Nanobody design against a viral terminase

The target was a terminase from a viral metagenome, possibly just one domain of the protein. The site comprised an N-terminal strand and neighbouring helices, where leucines lay among polar and charged residues.

Target sequence: MATDSYTYGLSREEGQRLLVYRRALSAARTLLPHSPATHEVTAALSLALLDLLNLRDERRRDESRHQEEEHVEAMREEASRG

The binder was a 120-residue nanobody (VHH), numbered sequentially along its chain rather than by an antibody scheme.

Starting sequence: QVQLQESGGGLVQAGGSLRLSCAASGSGFEDSLMGWYRQAPGKQRELLASIFIDGGEEYADSVKDRFTISRDNAKNTVYLQINSLKPEDTAVYYCNSLYMLGPFILIAYWGQGTQVTVSS

Computed backbone of the complex, before any changes:
């Protein structure tokens, strides 16, 4: 499979922050479609999402690398007893 | 569910250009936040450009004057035009699609990456 997928849970603070942006965007698109204000809210939401994604992806990659290192080390120990 | 296929990478001389493509399949392409990232060996993944749900574009300051993101909703494809390439642009370039499944749940899809190598 060429595509990886990852699901991330958000903290209460993270989720509430994004919810504020999502509600603001919904209202702006309804009331002021195509306005600079709607673009600004969209940009803020997108940047917040990308920042959270980068932080989560870095944490996930670090955890996966440590788990793989532990797995490889366990395999080496098992083979040397062998 | 969502599949992302990057293409367009390769070896190029400094000052050259490449056009990267990311074809998406699956539902929700127009509702996703799409982006291009790169990662050089030993460095953290770096956001280069994103294209917002409403079609707005955002760029990292380091590439703002050389890179252009665009999307073609009819083809479910996002492009990254990378011009005036420098050796420091050498990296694996990744396409990303980000969806909000609920107020506290994100799902991210990452392509396999396409290698860009810039020689001097």
């Amino acid at each position: 499979m060429a595509t990886d997928s990852y699901t991330y849970g958000l903290s209460r603070e993270e989720g509430q922050r994004l919810l504020v942006y999502r509600r603001a965007l919904s209202a702006a698109r309804t009331l002021l479609p195509h306005s600079p204000a709607t673009h600004e809210v969209t940009a803020a939401l997108s940047l917040a999402l990308l920042d959270l994604l980068n932080l989560r992806d870095e944490r996930r990659r670090d955890e996966s690398r440590h788990q793989e290192e532990e797995h490889v080390e366990a395999m080496r120990e098992e083979a040397s007893r062998g | 569910q969502v599949q992302l296929q990057e293409s367009g990478g390769g070896l190029v001389q400094a000052g050259g250009s490449l056009r990267l493509s990311c074809a998406a399949s699956g539902s929700g392409f127009e509702d996703s936040l799409m982006g291009w990232y790169r990662q050089a060996p030993g460095k953290q993944r770096e956001l280069l450009a994103s294209i917002f749900i409403d079609g707005g574009e955002e760029y990292a300051d380091s590439v703002k004057d050389r890179f252009t993101i665009s999307r073609d909703n009819a083809k479910n494809t996002v492009y990254l035009q990378i011009n005036s390439l420098k050796p420091e642009d050498t990296a694996v370039y990744y396409c990303n699609s980000l969806y909000m499944l609920g107020p506290f749940i994100l799902i991210a899809y990452w392509g396999q990456g396409t290698q860009v190598t810039v020689s001097s």

All structures and outcomes here were predicted by a structural model and, though plausible, remain unverified by experiment. Each trial edited the running best, initially the starting design, and was compared with it.

Trial 1. Leu33Tyr in CDR1 was paired with Gly102Asp in CDR3. The starting design had no reliable pose, so the old residues had no assignable contacts. The variant was predicted to bind worse and was dropped. It could not be placed reliably either, leaving no structural explanation.

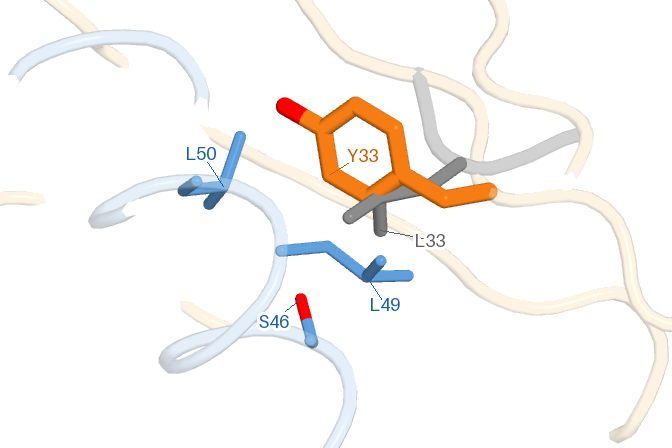
Leu33Tyr is shown near target Ser46, Leu49 and Leu50, with the old side chain gray, the new one orange and the target's residues blue. The close-ups each come from a single predicted structure, whose polar contacts are dashed; the discussion ignores those that don't recur across predictions.

Trial 2. Gly55Asn in CDR2 came with Phe104Tyr in CDR3, again with no known contacts for the old residues. The pair was predicted to improve binding and became the running best. A pose emerged in which Tyr104 made a backbone-to-backbone hydrogen bond with target Leu10 and packed against Arg12 and Gly15, while Asn55 had no consistent contact. A hydroxyl-bearing ring may suit this polar spot, but neither edit was tested alone.

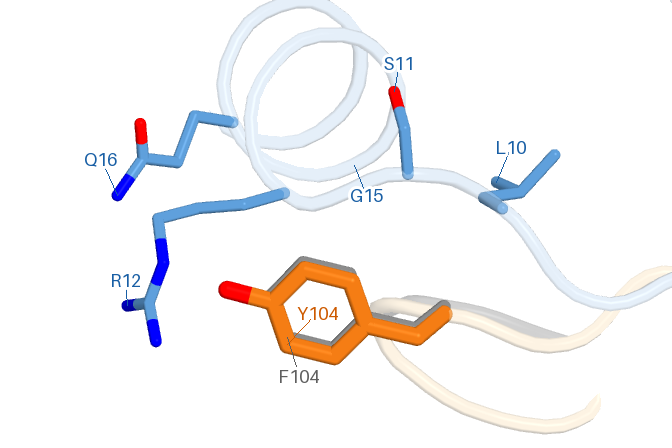
Phe104Tyr is shown with target Leu10, Ser11, Arg12, Gly15 and Gln16.

Trial 3. Tyr104Thr replaced the ring that lay against target Arg12 and Gly15. Binding was predicted to be far worse, and Tyr104 stayed. The variant had no dependable pose. Threonine retains a hydroxyl and the same backbone groups, so the loss probably reflected the missing aromatic surface.

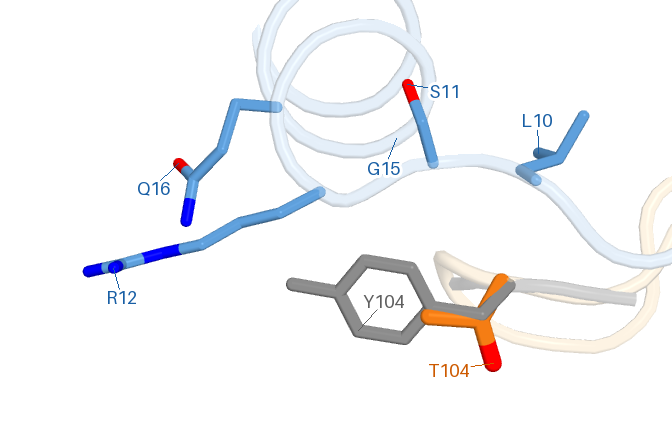
Tyr104Thr is shown beside target Leu10, Arg12, Gly15 and Gln16.

Trial 4. Pro103Leu changed a CDR3 residue that rested on target Leu19. The edit was expected to reduce affinity and was not kept. The model could no longer place the binder with confidence. Leucine may have been too long for the space, or the loop may have missed proline's rigidity.

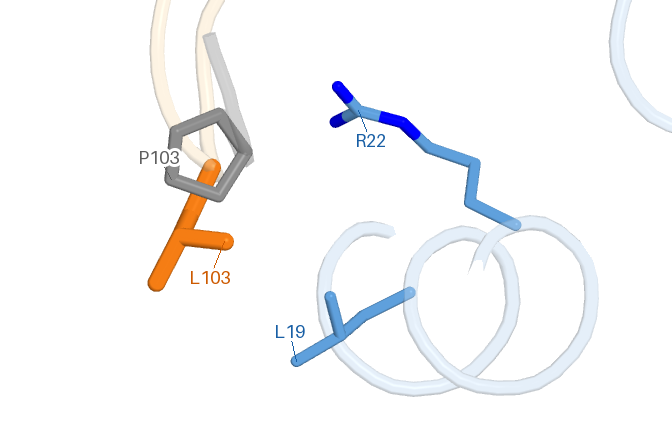
Pro103Leu is shown with target Leu19 and Arg22.

Trial 5. Leu98Trp and Pro103Glu altered two CDR3 contacts, the first with target Leu49 and Leu53 and the second with Leu19. Together they were predicted to impair binding severely and were discarded. No reliable pose remained. Tryptophan could have crowded the leucine patch and glutamate could have put a charge against Leu19, but their effects were not separable.

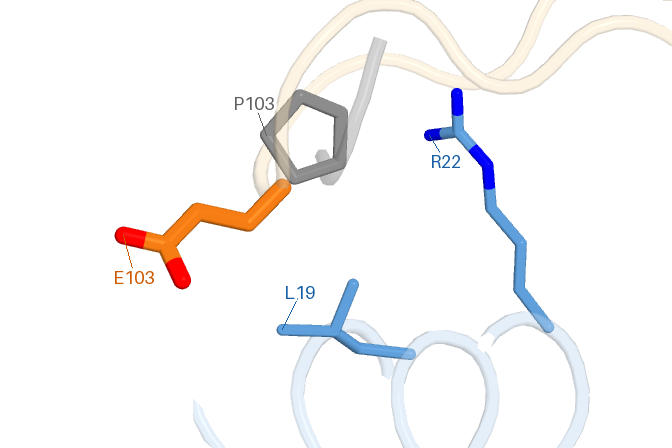
Pro103Glu is shown next to target Leu19 and Arg22.

Trial 6. Tyr104Asp was combined with Leu106Ser. Tyr104 lay against target Arg12 and Gly15, while Leu106, also in CDR3, paired its backbone with Tyr8 and packed against Tyr8, Leu10, Leu49 and Leu52. This variant was predicted to bind much worse and was set aside. Its pose was uncertain, probably because small polar side chains could not cover the surfaces that the ring and the leucine had buried.

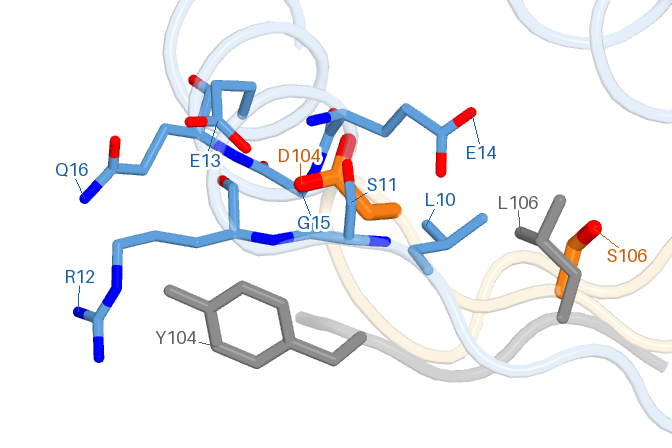
Tyr104Asp and Leu106Ser are laid onto the earlier design's pose, with target residues Leu10 through Gln16.

Trial 7. Asn96Thr and Leu106Ile were made together in CDR3. Asn96 only grazed target Leu53, whereas Leu106 sat among Tyr8, Leu10, Leu49 and Leu52. A large reduction in affinity was expected, so the running best stood. The variant lacked a trustworthy pose. Both edits added branching next to the backbone, which might have disturbed the loop, but either could have been responsible.

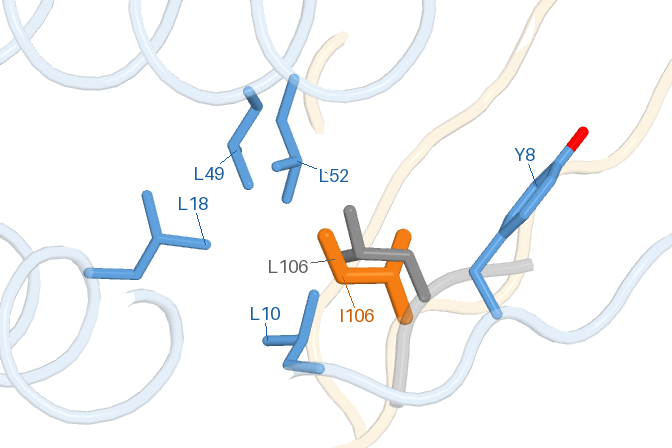
Leu106Ile is shown among target Tyr8, Leu10, Leu18, Leu49 and Leu52.

Trial 8. Asn96Tyr and Leu106Tyr put rings at the same two positions, one at the edge of target Leu53 and the other in the cluster around Tyr8 and Leu10. The pair was predicted to impair binding greatly and was not retained. No convincing pose was found. Crowding at either position was a plausible cause.

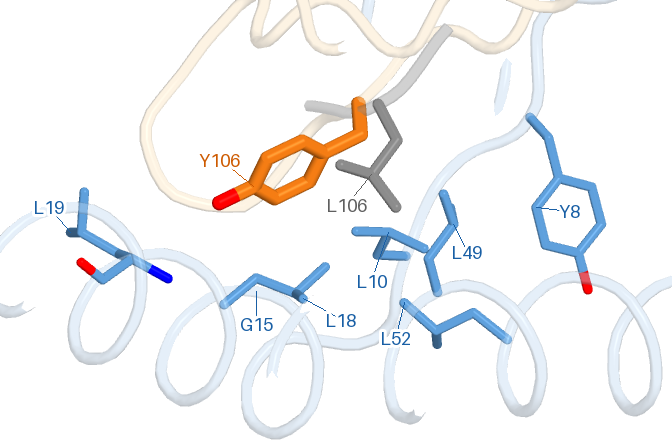
Leu106Tyr is shown with target Tyr8, Leu10, Gly15, Leu18, Leu19, Leu49 and Leu52.

Trial 9. Leu98Val shortened the side chain that packed against target Leu49 and Leu53. The design was predicted to bind worse, and Leu98 was kept. Val98 only brushed target Leu53, and binder Met100 lost its contact with Leu49, although binder Ile107 gained one with Thr7. Valine was apparently too short to cover this hydrophobic patch.

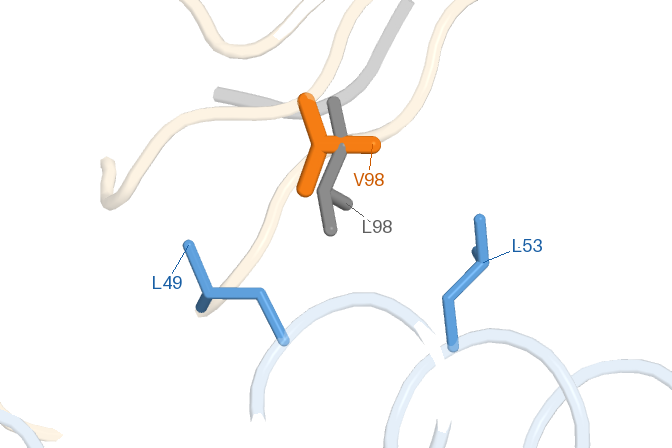
Leu98Val is shown against target Leu49 and Leu53.

Trial 10. Ile53Leu in CDR2 accompanied Leu106Ile in CDR3. Ile53 scarcely reached target Arg29, and Leu106 contacted Tyr8, Leu10, Leu49 and Leu52. The combination was expected to enhance affinity and became the running best. Binder Leu53 packed against target Leu25 and Arg29, and binder Asn55 gained a backbone hydrogen bond to His39. Ile106 kept its backbone bond and its packing on Tyr8 and Leu10, but lost Leu49 and Leu52. Binder Tyr37 also lost a hydrogen bond to target Asn54, and binder Asp54 and Trp110 came off target Thr42 and Leu53, respectively.

Better CDR2 packing may have outweighed these losses, though neither edit was isolated. Since Ile106 was tolerated here, either Asn96Thr had caused the drop in trial 7 or the new leucine compensated for Ile106.

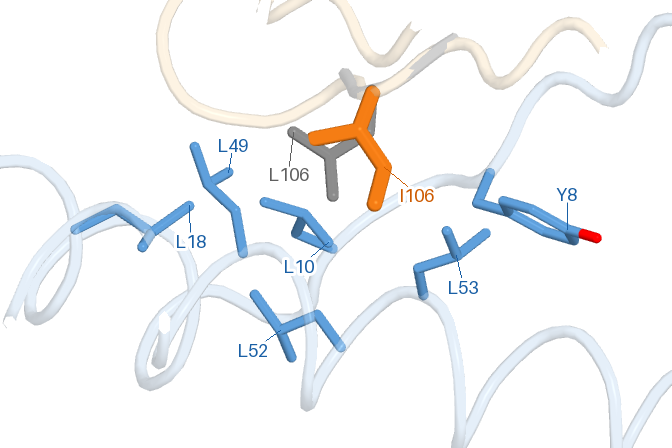
Leu106Ile is shown with target Tyr8, Leu10, Leu18, Leu49, Leu52 and Leu53.

Trial 11. Ile106Val removed one carbon from the side chain lying against target Tyr8 and Leu10. Predicted binding was far worse, and Ile106 stayed. Val106 preserved the backbone bond to Tyr8 but packed only against Leu10. Elsewhere, binder Pro103 left target Leu19 and binder Gln112 met Met1. Backbone pairing alone seemed insufficient without a side chain long enough to pack on Tyr8.

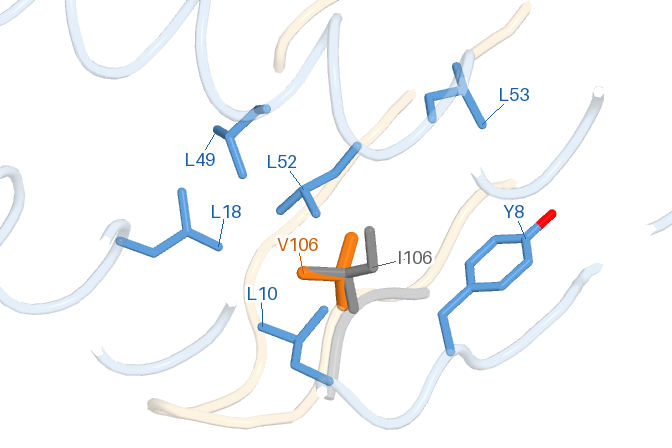
Ile106Val is shown near target Tyr8, Leu10, Leu18, Leu49, Leu52 and Leu53.

Trial 12. Tyr104Lys and Ile106Val changed the residues covering target Arg12 and Gly15, and Tyr8 and Leu10, respectively. They were expected to reduce affinity sharply and were dropped. Unlike Val106 alone, this pair left no reliable pose. Lysine probably added to the damage by removing the ring and bringing a positive charge near Arg12.

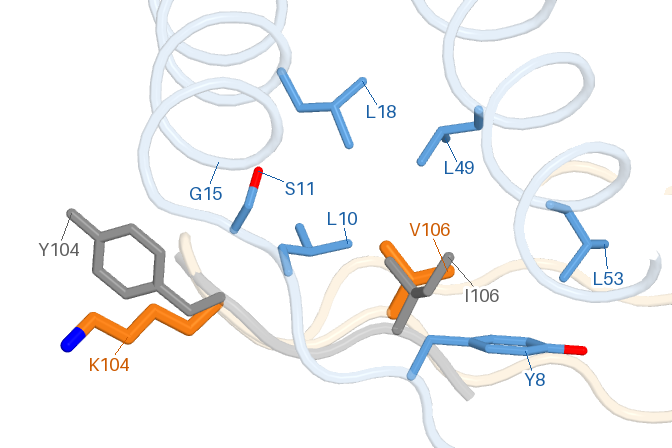
Tyr104Lys and Ile106Val are shown with target Tyr8, Leu10, Ser11, Gly15 and Leu49.

Trial 13. Phe52Leu and Asp54Glu both lay in CDR2, where Phe52 packed against target Thr42 and Leu45 and Asp54 just reached Arg29. Predicted binding was essentially unchanged, and the running best was retained. Binder Leu52 kept both contacts, while Glu54 had no lasting partner. Binder Asn55 lost its bond to His39, Pro103 left Leu19, and Gln112 gained contact with Met1. Position 52 appeared to need a hydrophobic side chain, though not necessarily a ring.

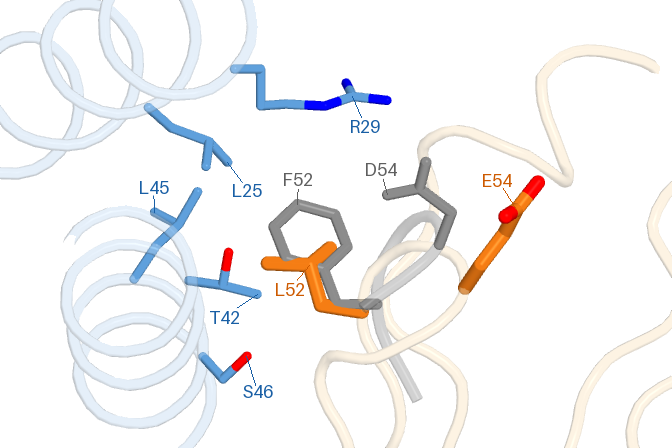
Phe52Leu and Asp54Glu are shown with target Leu25, Arg29, Thr42, Leu45 and Ser46.

Trial 14. Leu53Pro was paired with Ile106Leu. Binder Leu53 packed against target Leu25 and Arg29, and Ile106 against Tyr8 and Leu10. The variant was predicted to bind far worse and was discarded. It had no settled pose. Leu106 had fitted an earlier running best, so the likelier cause was proline, which shortens the side chain and constrains the CDR2 backbone.

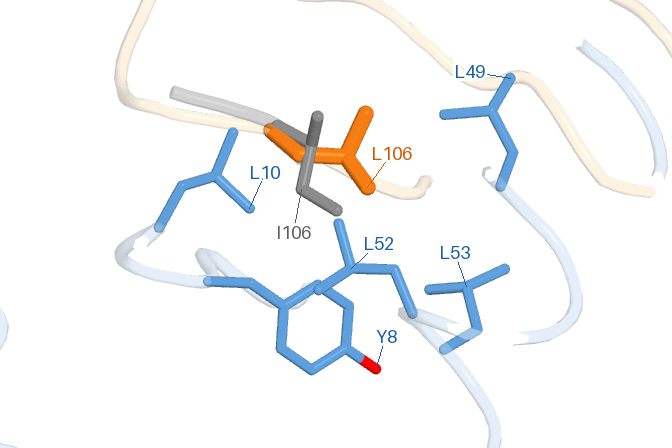
Ile106Leu is shown among target Tyr8, Leu10, Leu49, Leu52 and Leu53.

Trial 15. Phe52Arg came with Tyr109His in CDR3. Phe52 rested on target Thr42 and Leu45, and Tyr109 on Thr3 and Ser5. These edits were predicted to impair binding substantially and were not carried forward. Arg52 lay against Ala43 and Ser46 instead, His109 hydrogen-bonded to Ser5, and binder Asp54 reached His39. Meanwhile, binder Leu33 lost target Leu49, binder Leu53 lost Leu25, and the salt bridge from framework Arg45 to target Asp57 broke. A charge at a hydrophobic contact may have shifted the binder, although His109 could also have contributed.

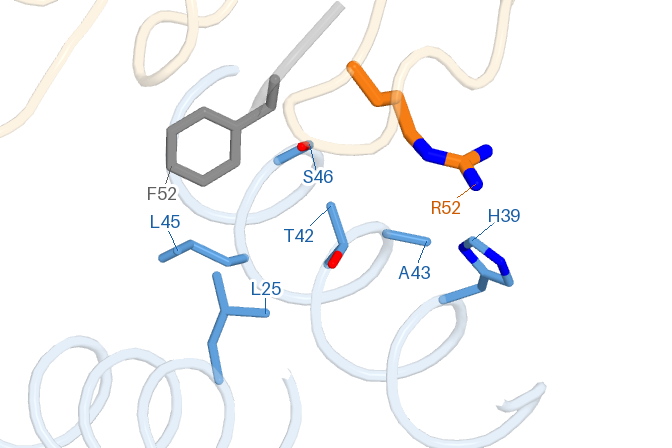
Phe52Arg is shown with target Leu25, His39, Thr42, Ala43, Leu45 and Ser46.

Trial 16. Pro103Val replaced the proline lying against target Leu19. The edit was predicted to improve binding and became the running best. Val103 packed against both Gly15 and Leu19, and binder Ile106 gained contact with target Leu52. Because valine also lacks proline's ring, leucine's result in trial 4 probably reflected size or shape more than lost rigidity.

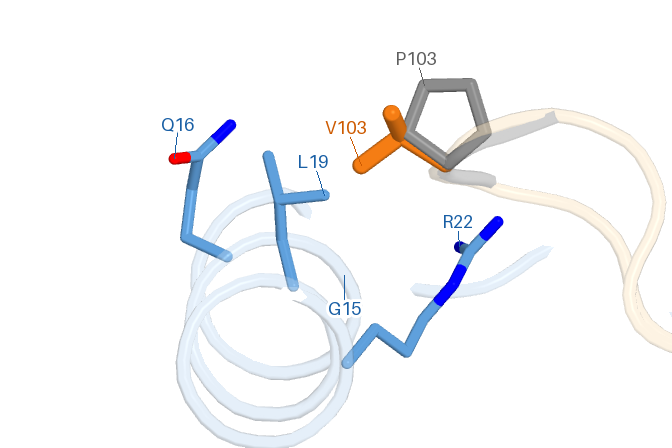
Pro103Val is shown beside target Gly15, Gln16, Leu19 and Arg22.

The overall best design came from trial 16 and carried Ile53Leu, Gly55Asn, Pro103Val, Phe104Tyr and Leu106Ile. It was predicted to bind far better than the starting design, with moderate confidence in the modelled interface.

Final sequence: QVQLQESGGGLVQAGGSLRLSCAASGSGFEDSLMGWYRQAPGKQRELLASIFLDNGEEYADSVKDRFTISRDNAKNTVYLQINSLKPEDTAVYYCNSLYMLGVYIIIAYWGQGTQVTVSS

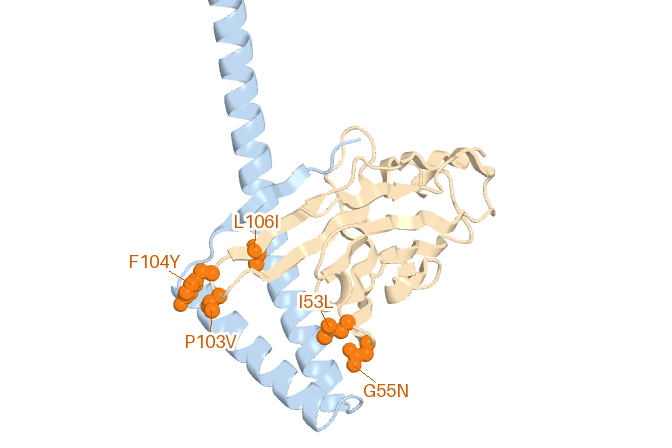
The final complex is shown with the target pale blue, the binder pale orange and the side chains that differ from the start as orange spheres.

The predictions favored a binder that ran alongside the target's N-terminal strand, with the backbones of Tyr104, Ile106, Ala108 and Trp110 hydrogen-bonded to target Leu10, Tyr8, Tyr6 and Asp4, respectively. The side chains around this pairing mattered too. Binder position 104 favored tyrosine, which in the final model covered target Ser11, Arg12 and Gly15 and hydrogen-bonded to Gln16. Position 106 suited isoleucine or leucine against Tyr8 and Leu10, and position 103 preferred a compact valine against Gly15 and Leu19.

On the helices, the predictions favored hydrophobic side chains of matching size: leucine at 98 against target Leu49 and Leu53, phenylalanine or perhaps leucine at 52 against Thr42 and Leu45, and leucine at 53 against Leu25 and Arg29. Binder Leu33, Leu47 and Met100 added further packing. Framework Arg45 formed a salt bridge with target Asp57 but lay close to the like charges of Arg60 and Arg61.

The predictions argued against shortening 98 or 106 to valine, removing the ring at 104, and placing leucine at 103. On weaker evidence from paired edits, they also disfavored bulky rings at 98 or 106, charges at 52 or 103, proline at 53, and replacing Asn96.